Client: The target is the MO25-like protein of Aegilops tauschii subsp. strangulata: FFQLLGDILLERTNSSVMLRYVSSKENLIVLMNLLRDPSQPIQVEAFHIFKLFTANKNKPRDITSILVANKSKIIRFLNAFTLEKEDRVFESDKAQVLADVMAMKL

The starting nanobody, numbered sequentially rather than by an antibody scheme, is: QVQLVESGGGLVRPGGSLRLSCAASGSSITLLDLGWYRQAPGKQRELVARINLLGGINYADSVKGRFTISRDNAKNAVYLQMNSLKPEDTAVYYCNARSMLRPTDQYWGQGTQVTVSS

The two are predicted to dock like this:
Amino acid sequence: FFQLLGDILLERTNSSVMLRYVSSKENLIVLMNLLRDPSQPIQVEAFHIFKLFTANKNKPRDITSILVANKSKIIRFLNAFTLEKEDRVFESDKAQVLADVMAMKL
Amino acid sequence: QVQLVESGGGLVRPGGSLRLSCAASGSSITLLDLGWYRQAPGKQRELVARINLLGGINYADSVKGRFTISRDNAKNAVYLQMNSLKPEDTAVYYCNARSMLRPTDQYWGQGTQVTVSS
């Protein structure tokens, strides 16, 4: 079985490594492309990692700039992003990410 | 696996303060979102406060300005400072921990009673 990036982050990470990861615009761009992957398991894993970028209270300006520049696209994607099976935790996470993205400003 | 044990509940007069503690064991809370929920008799459990692994904090509107959530990753603990307590704050308070990366990894404590009464 392949280790997903999320599993690697959980196994090898302390707070400073996580902060460094979510401060990289290159990592964010990779994740935003993975959100558009035709494989839903990949989309779901990318979403769980994407949440960390939006959850960071002290986002670097380049991270905020990318998210704000793509605000409308992210909102449309999240509104259309559903799981086959009802999942209240997934929907709660989506709602939080939507709220965070809607509130972002440069 | 994470086990959570709440403490610090009790009886307090209106306007008083309490500090709830939640001790975690089994695994580190460093990469977890942590929160406090409460449930009054005959009501659904509701969010009181959450603190995520990256410093984001959210409060229910009914407690903003009165309650403060904090975490101490070195002590594997999460706290809720409750000031200016009101009778409507009376409830069982539950500590919650969950992974943002693996949302099915969610853990609850047994609860601690907070009663605000004259």

Where does it sit?

Consultant: On a mostly helical surface, where the target's Leu10, Ile49 and Leu52 form a hydrophobic patch with Asp7, Lys51 and Asp93 nearby. The structures, and every verdict on whether binding rises, falls or holds, come from computation rather than measurement.

Client: What happens with G56Q and R102T together?

Consultant: Predicted binding is much weaker, so the parent sequence stays. The binder's Gly56, in CDR2, grazes the target's Ala55 and Lys57, while Arg102, in CDR3, forms a salt bridge with Asp7 and lies against Leu10. The variant has no reliable pose, and neither replacement can be blamed alone.

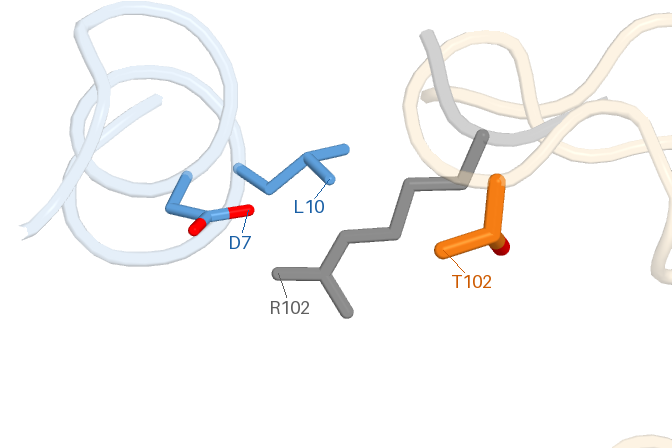
R102T, laid onto the earlier pose near Asp7 and Leu10, with the old side chain gray, the new one orange and target residues blue. The close-ups each come from a single predicted structure, whose polar contacts are dashed; the text goes by what most predictions agree on, which may be fewer bonds.

Client: And L31I, in CDR1?

Consultant: The calculation strongly disfavors it, and it is dropped. Leu31 rests against the target's Leu10 and Thr13; with isoleucine, the complex cannot be placed with confidence. Branching nearer the backbone may fit poorly in this particular sequence.

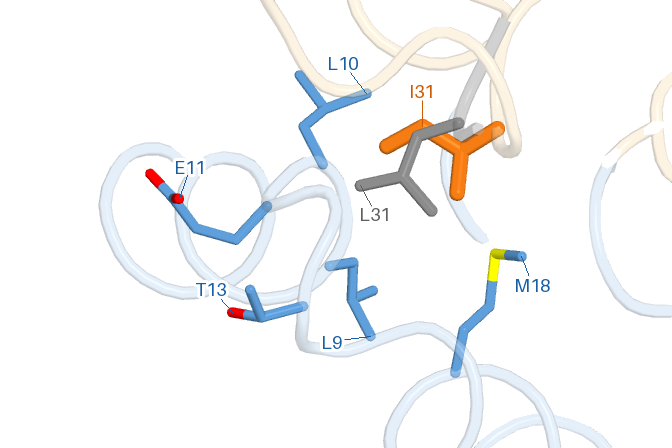
L31I beside the target's Leu10, Thr13 and Met18.

Client: What about G55Q, in CDR2?

Consultant: Predicted binding is about the same, so glycine stays. Gly55 only brushes the target's Lys57, whereas glutamine lies against it. There seems to be room for a side chain, with little to gain.

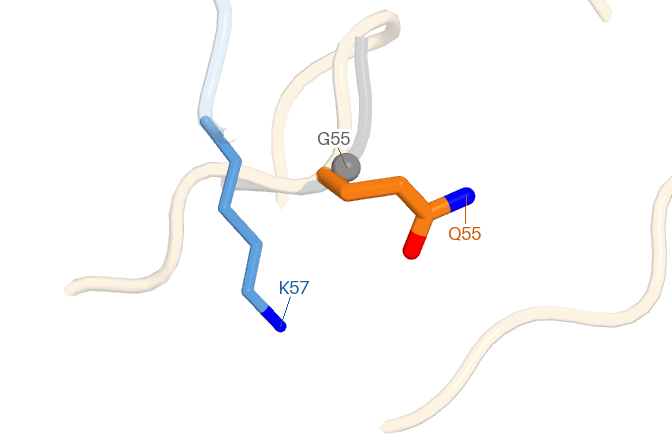
G55Q beside the target's Lys57.

Client: How does L101S fare, in CDR3?

Consultant: It is heavily disfavored by the calculation and discarded. Leu101 nestles among the target's Leu10, Ile49 and Leu52, and the serine variant has no dependable pose. A small polar group probably leaves this hydrophobic patch poorly covered.

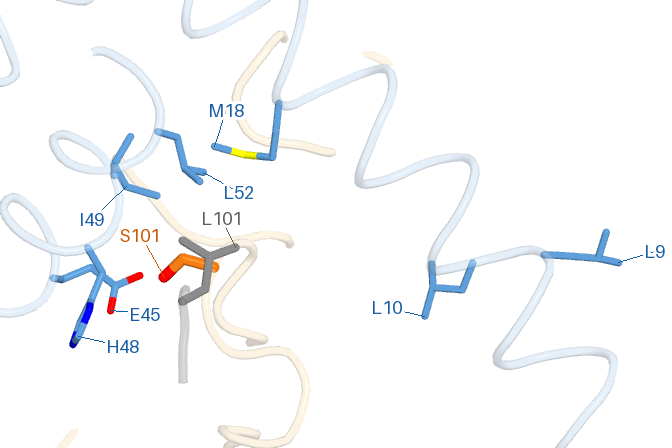
L101S among the target's Leu10, Ile49 and Leu52.

Client: What does L53P do, in CDR2?

Consultant: Predicted binding is stronger, and this becomes the parent sequence. Leu53 touches the target's Leu52, but proline makes no lasting contact. The binder's Leu31 gains Met18, while Leu54 loses Val22 and Met100 loses Ala55. These contacts don't explain the gain; proline may hold the loop in a useful shape.

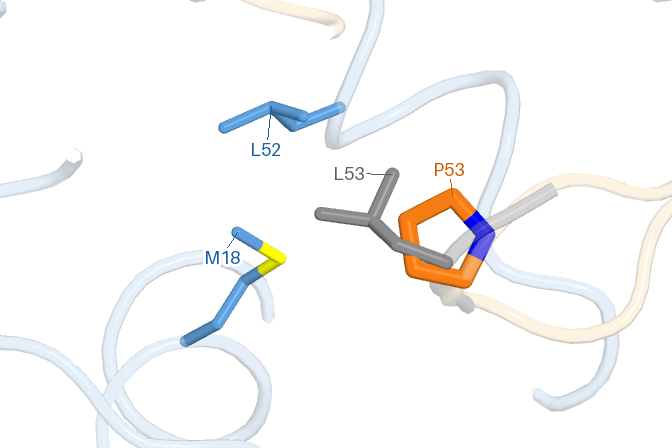
L53P near the target's Met18 and Leu52.

Client: And L31I on this parent sequence?

Consultant: Here the calculation favors it, and it is kept. Isoleucine retains the contacts leucine now has with the target's Thr13, Asn14 and Met18. Meanwhile the binder's Thr30 reaches Ser15, Pro53 reaches Met18 and Leu54 regains Val22. Only Pro53 separates this from the earlier L31I trial, so the replacement's value depends on its context, perhaps through how CDR1 and CDR2 settle together.

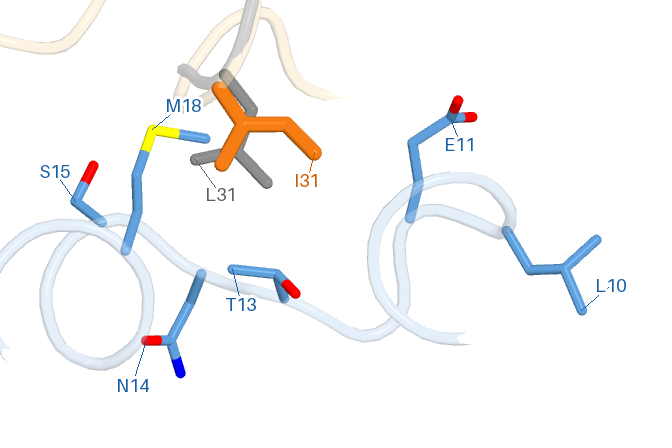
L31I beside the target's Thr13, Asn14 and Met18.

Client: What comes of R102K?

Consultant: Predicted binding is essentially unchanged, and arginine remains. In this parent sequence Arg102 has no persistent partner, while lysine pairs with the target's Asp7 and leans on Leu10. Both are positively charged, and the added salt bridge brings no clear benefit.

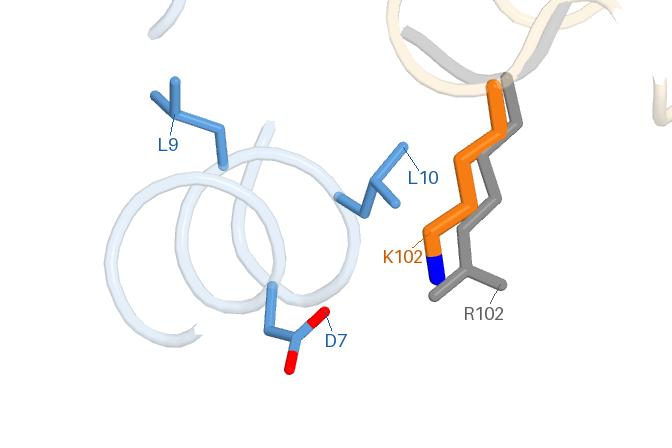
R102K near the target's Asp7 and Leu10.

Client: How about G55E with P103W?

Consultant: The calculation strongly disfavors the pair, so neither is kept. Gly55 skims the target's Lys57, and Pro103, in CDR3, sits against His48 and Val89. No trustworthy pose emerges for the variant. Tryptophan may be too bulky, but the glutamate could also be responsible.

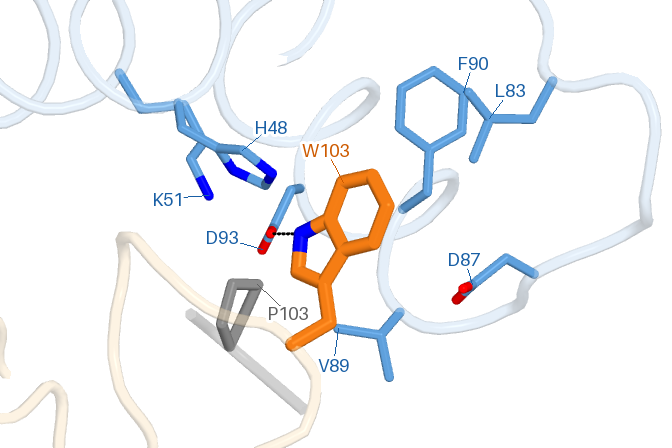
P103W near the target's His48, Asp87 and Val89.

Client: And R98W, in CDR3?

Consultant: Predicted binding is far weaker, and arginine stays. Arg98 forms a salt bridge with the target's Asp93, which a neutral aromatic ring cannot supply. That loss may be why the variant's placement is uncertain.

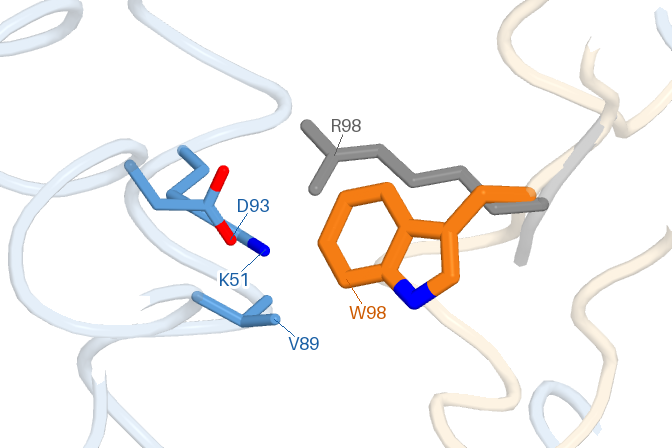
R98W, laid onto the earlier pose near the target's Lys51, Val89 and Asp93.

Client: What about P103Y?

Consultant: It is strongly disfavored by the calculation and set aside. Tyrosine keeps proline's contacts with the target's His48 and Val89, adds Phe90 and hydrogen-bonds to Asp87. Across the interface, however, the binder's Ile31 loses Asn14 and Pro53 loses Met18. The large ring may shift the nanobody, or the loop may need proline's rigidity.

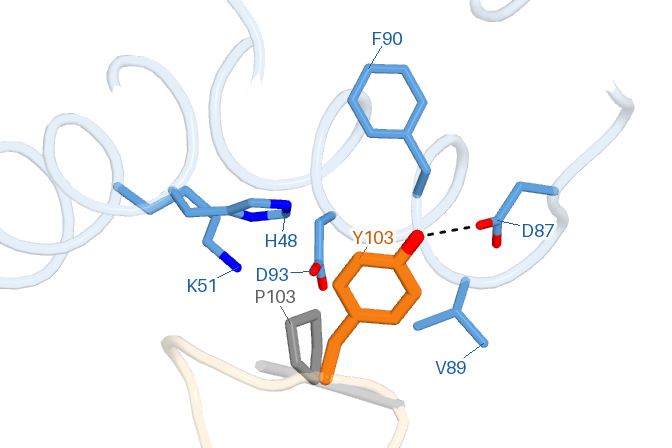
P103Y among the target's His48, Asp87, Val89 and Phe90.

Client: How does S99N turn out, in CDR3?

Consultant: The calculation favors it, making it the new parent sequence. Ser99 has no regular contact, and asparagine only just reaches the target's Leu10. Next door, the binder's Met100 gains packing against Lys51, so the benefit may be indirect, through the loop's position.

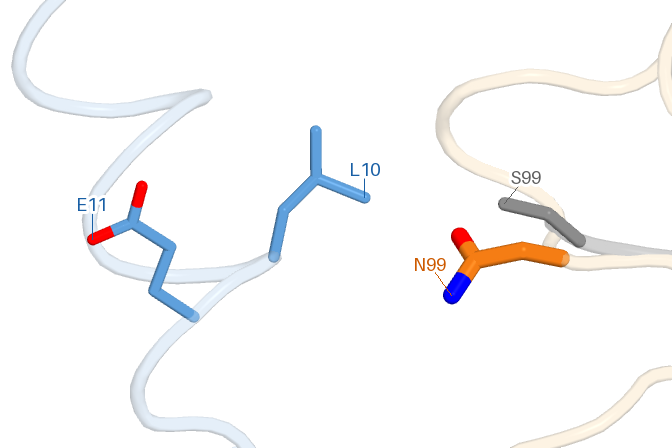
S99N near the target's Leu10 and Glu11.

Client: And R98E?

Consultant: Predicted binding is much weaker, so it is not adopted. Arginine's salt bridge with the target's Asp93 is no longer possible, and no credible pose results. Glutamate would put a negative charge beside another. Together with R98W, this suggests that the position needs its positive charge.

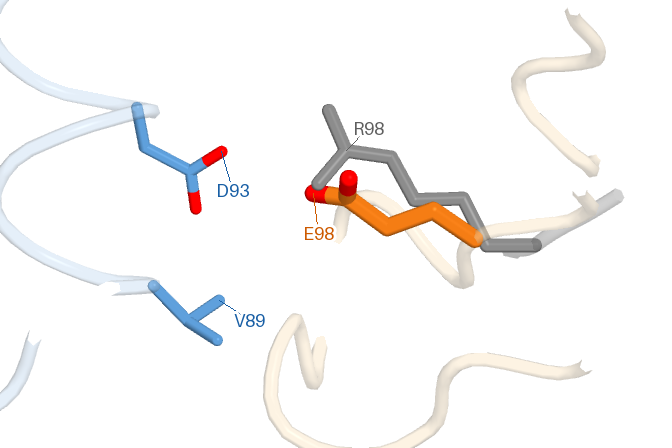
R98E near the target's Val89 and Asp93.

Client: What happens with T30I and R50K?

Consultant: The pair is heavily disfavored by the calculation and dropped. In CDR1, isoleucine loses Thr30's contact with the target's Ser15. In CDR2, Arg50 grazes Ser92, Asp93 and Gln96, whereas lysine hydrogen-bonds to Gln96.

The binder's Ile31 gains Leu10 and Leu101 gains Gly6, but Leu54 loses Val22, Arg102 loses a salt bridge it has by now with Glu45, and Arg98 approaches the like-charged Lys51. Those electrostatic changes may be costly, though neither replacement is isolated.

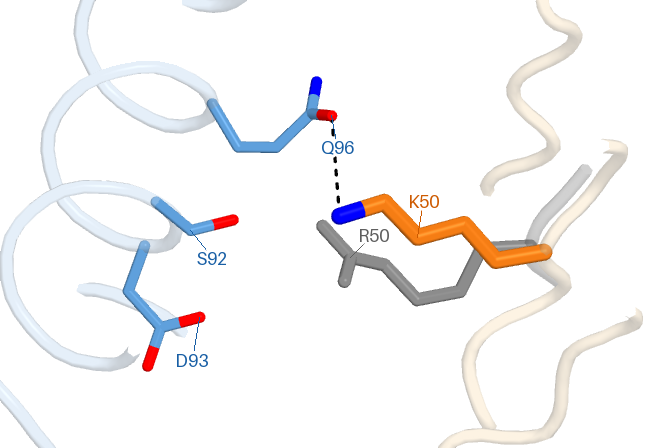
R50K near the target's Ser92, Asp93 and Gln96.

Client: What about L101V?

Consultant: Predicted binding holds about level, and leucine is retained. Leu101 touches the target's Leu9, Leu10, Ile49 and Leu52, while valine reaches only Leu52. Set beside L101S, this suggests that hydrophobic character matters more than filling the whole patch.

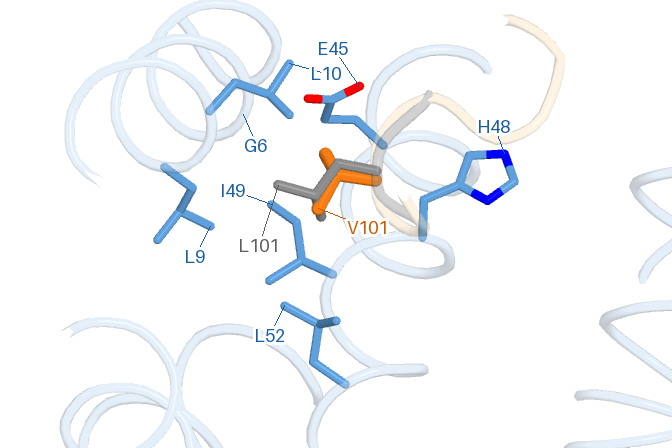
L101V among the target's Leu9, Leu10, Ile49 and Leu52.

Client: And P53K?

Consultant: The calculation strongly disfavors it, so proline stays. Pro53 rests on the target's Met18, and the lysine variant has no convincing pose. A flexible, charged residue may suit this nonpolar spot less well than either leucine or proline.

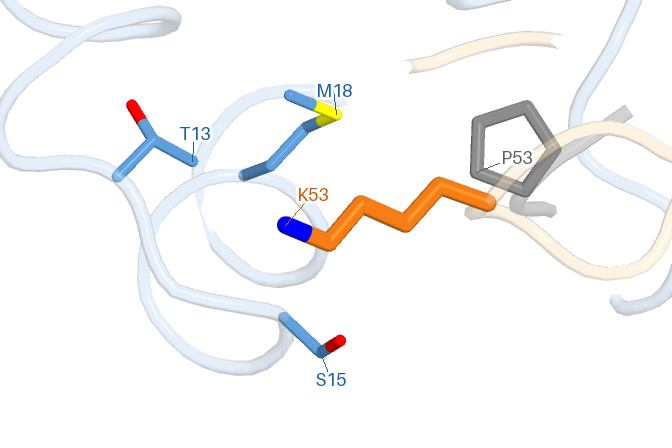
P53K near the target's Thr13, Ser15 and Met18.

Client: How does I31D fare?

Consultant: Predicted binding is little changed, and isoleucine remains. Aspartate gives up the target's Thr13 and Met18, keeps Asn14, and hydrogen-bonds to Ser15 through both its side chain and its backbone. The binder's Gly56 gains a backbone hydrogen bond with Ala55, but Pro53 loses Met18, Leu54 loses Val22 and Arg98 nears Lys51. New polar bonds seem to offset the lost packing.

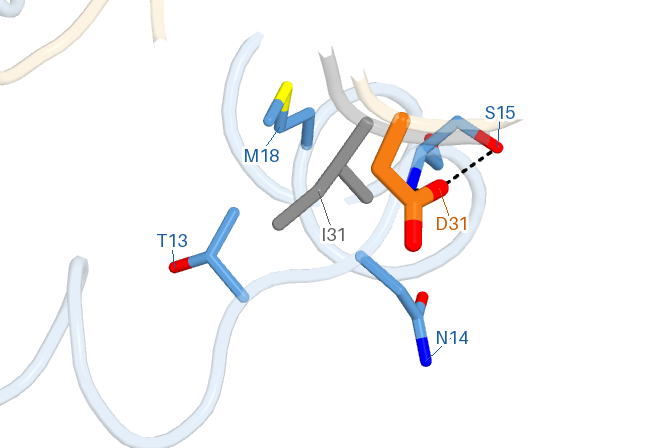
I31D beside the target's Asn14, Ser15 and Met18.

Client: What about T30S with N58T?

Consultant: Predicted binding is stronger, and both are carried forward. Serine makes lighter contact with the target's Ser15 than Thr30 does. In CDR2, threonine keeps Asn58's hydrogen bond to Gln96 but not its packing there. The contacts offer no clear reason for the gain, and the credit cannot be divided.

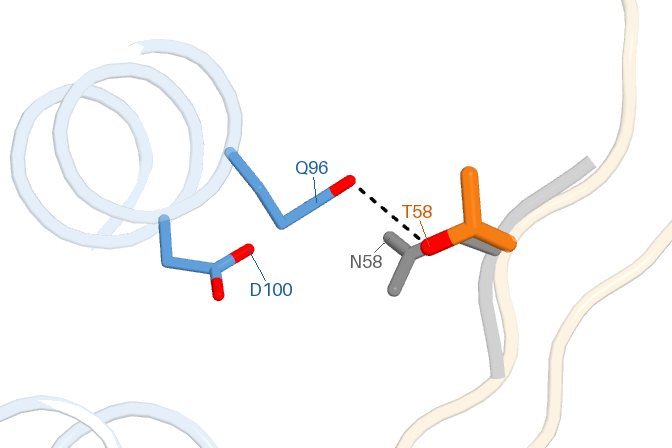
N58T near the target's Gln96 and Asp100.

Client: Which design is best overall?

Consultant: The one carrying T30S, L31I, L53P, N58T and S99N. Its predicted binding is much stronger than the start's, and its interface is modelled with confidence. Its sequence is: QVQLVESGGGLVRPGGSLRLSCAASGSSISILDLGWYRQAPGKQRELVARINPLGGITYADSVKGRFTISRDNAKNAVYLQMNSLKPEDTAVYYCNARNMLRPTDQYWGQGTQVTVSS

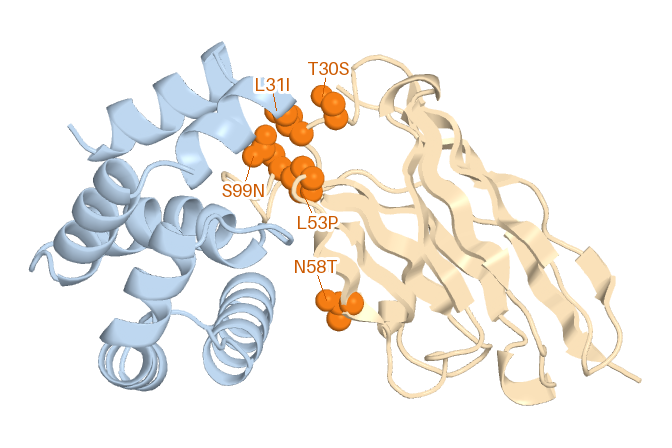
The final complex, with the target pale blue, the binder pale orange and side chains that differ from the start as orange spheres.

Client: What does this target want from a binder?

Consultant: The predictions favor a hydrophobic center with polar partners around it. The binder's Leu101 covers the target's Leu10, His48, Ile49 and Leu52, with valine tolerated. Met100 lies on Lys51, Leu52 and Ala55, and Leu54 extends the cover to Met18, Leu19 and Val22, though neither is varied here.

Around these, the predictions favor arginine at binder position 98 facing Asp93, and accept arginine or lysine at 102 near Asp7. The binder's Asn52 and Thr58 hydrogen-bond to the Ala55 backbone and Gln96, respectively. Proline is preferred at 53 and 103, asparagine at 99, and Ser30 with Thr58 as a pair. With Pro53 present, position 31 takes isoleucine or aspartate.

On these predictions, avoid serine at 101, lysine at 53, tryptophan or glutamate at 98, and a bulky aromatic such as tyrosine at 103, even where it adds contacts.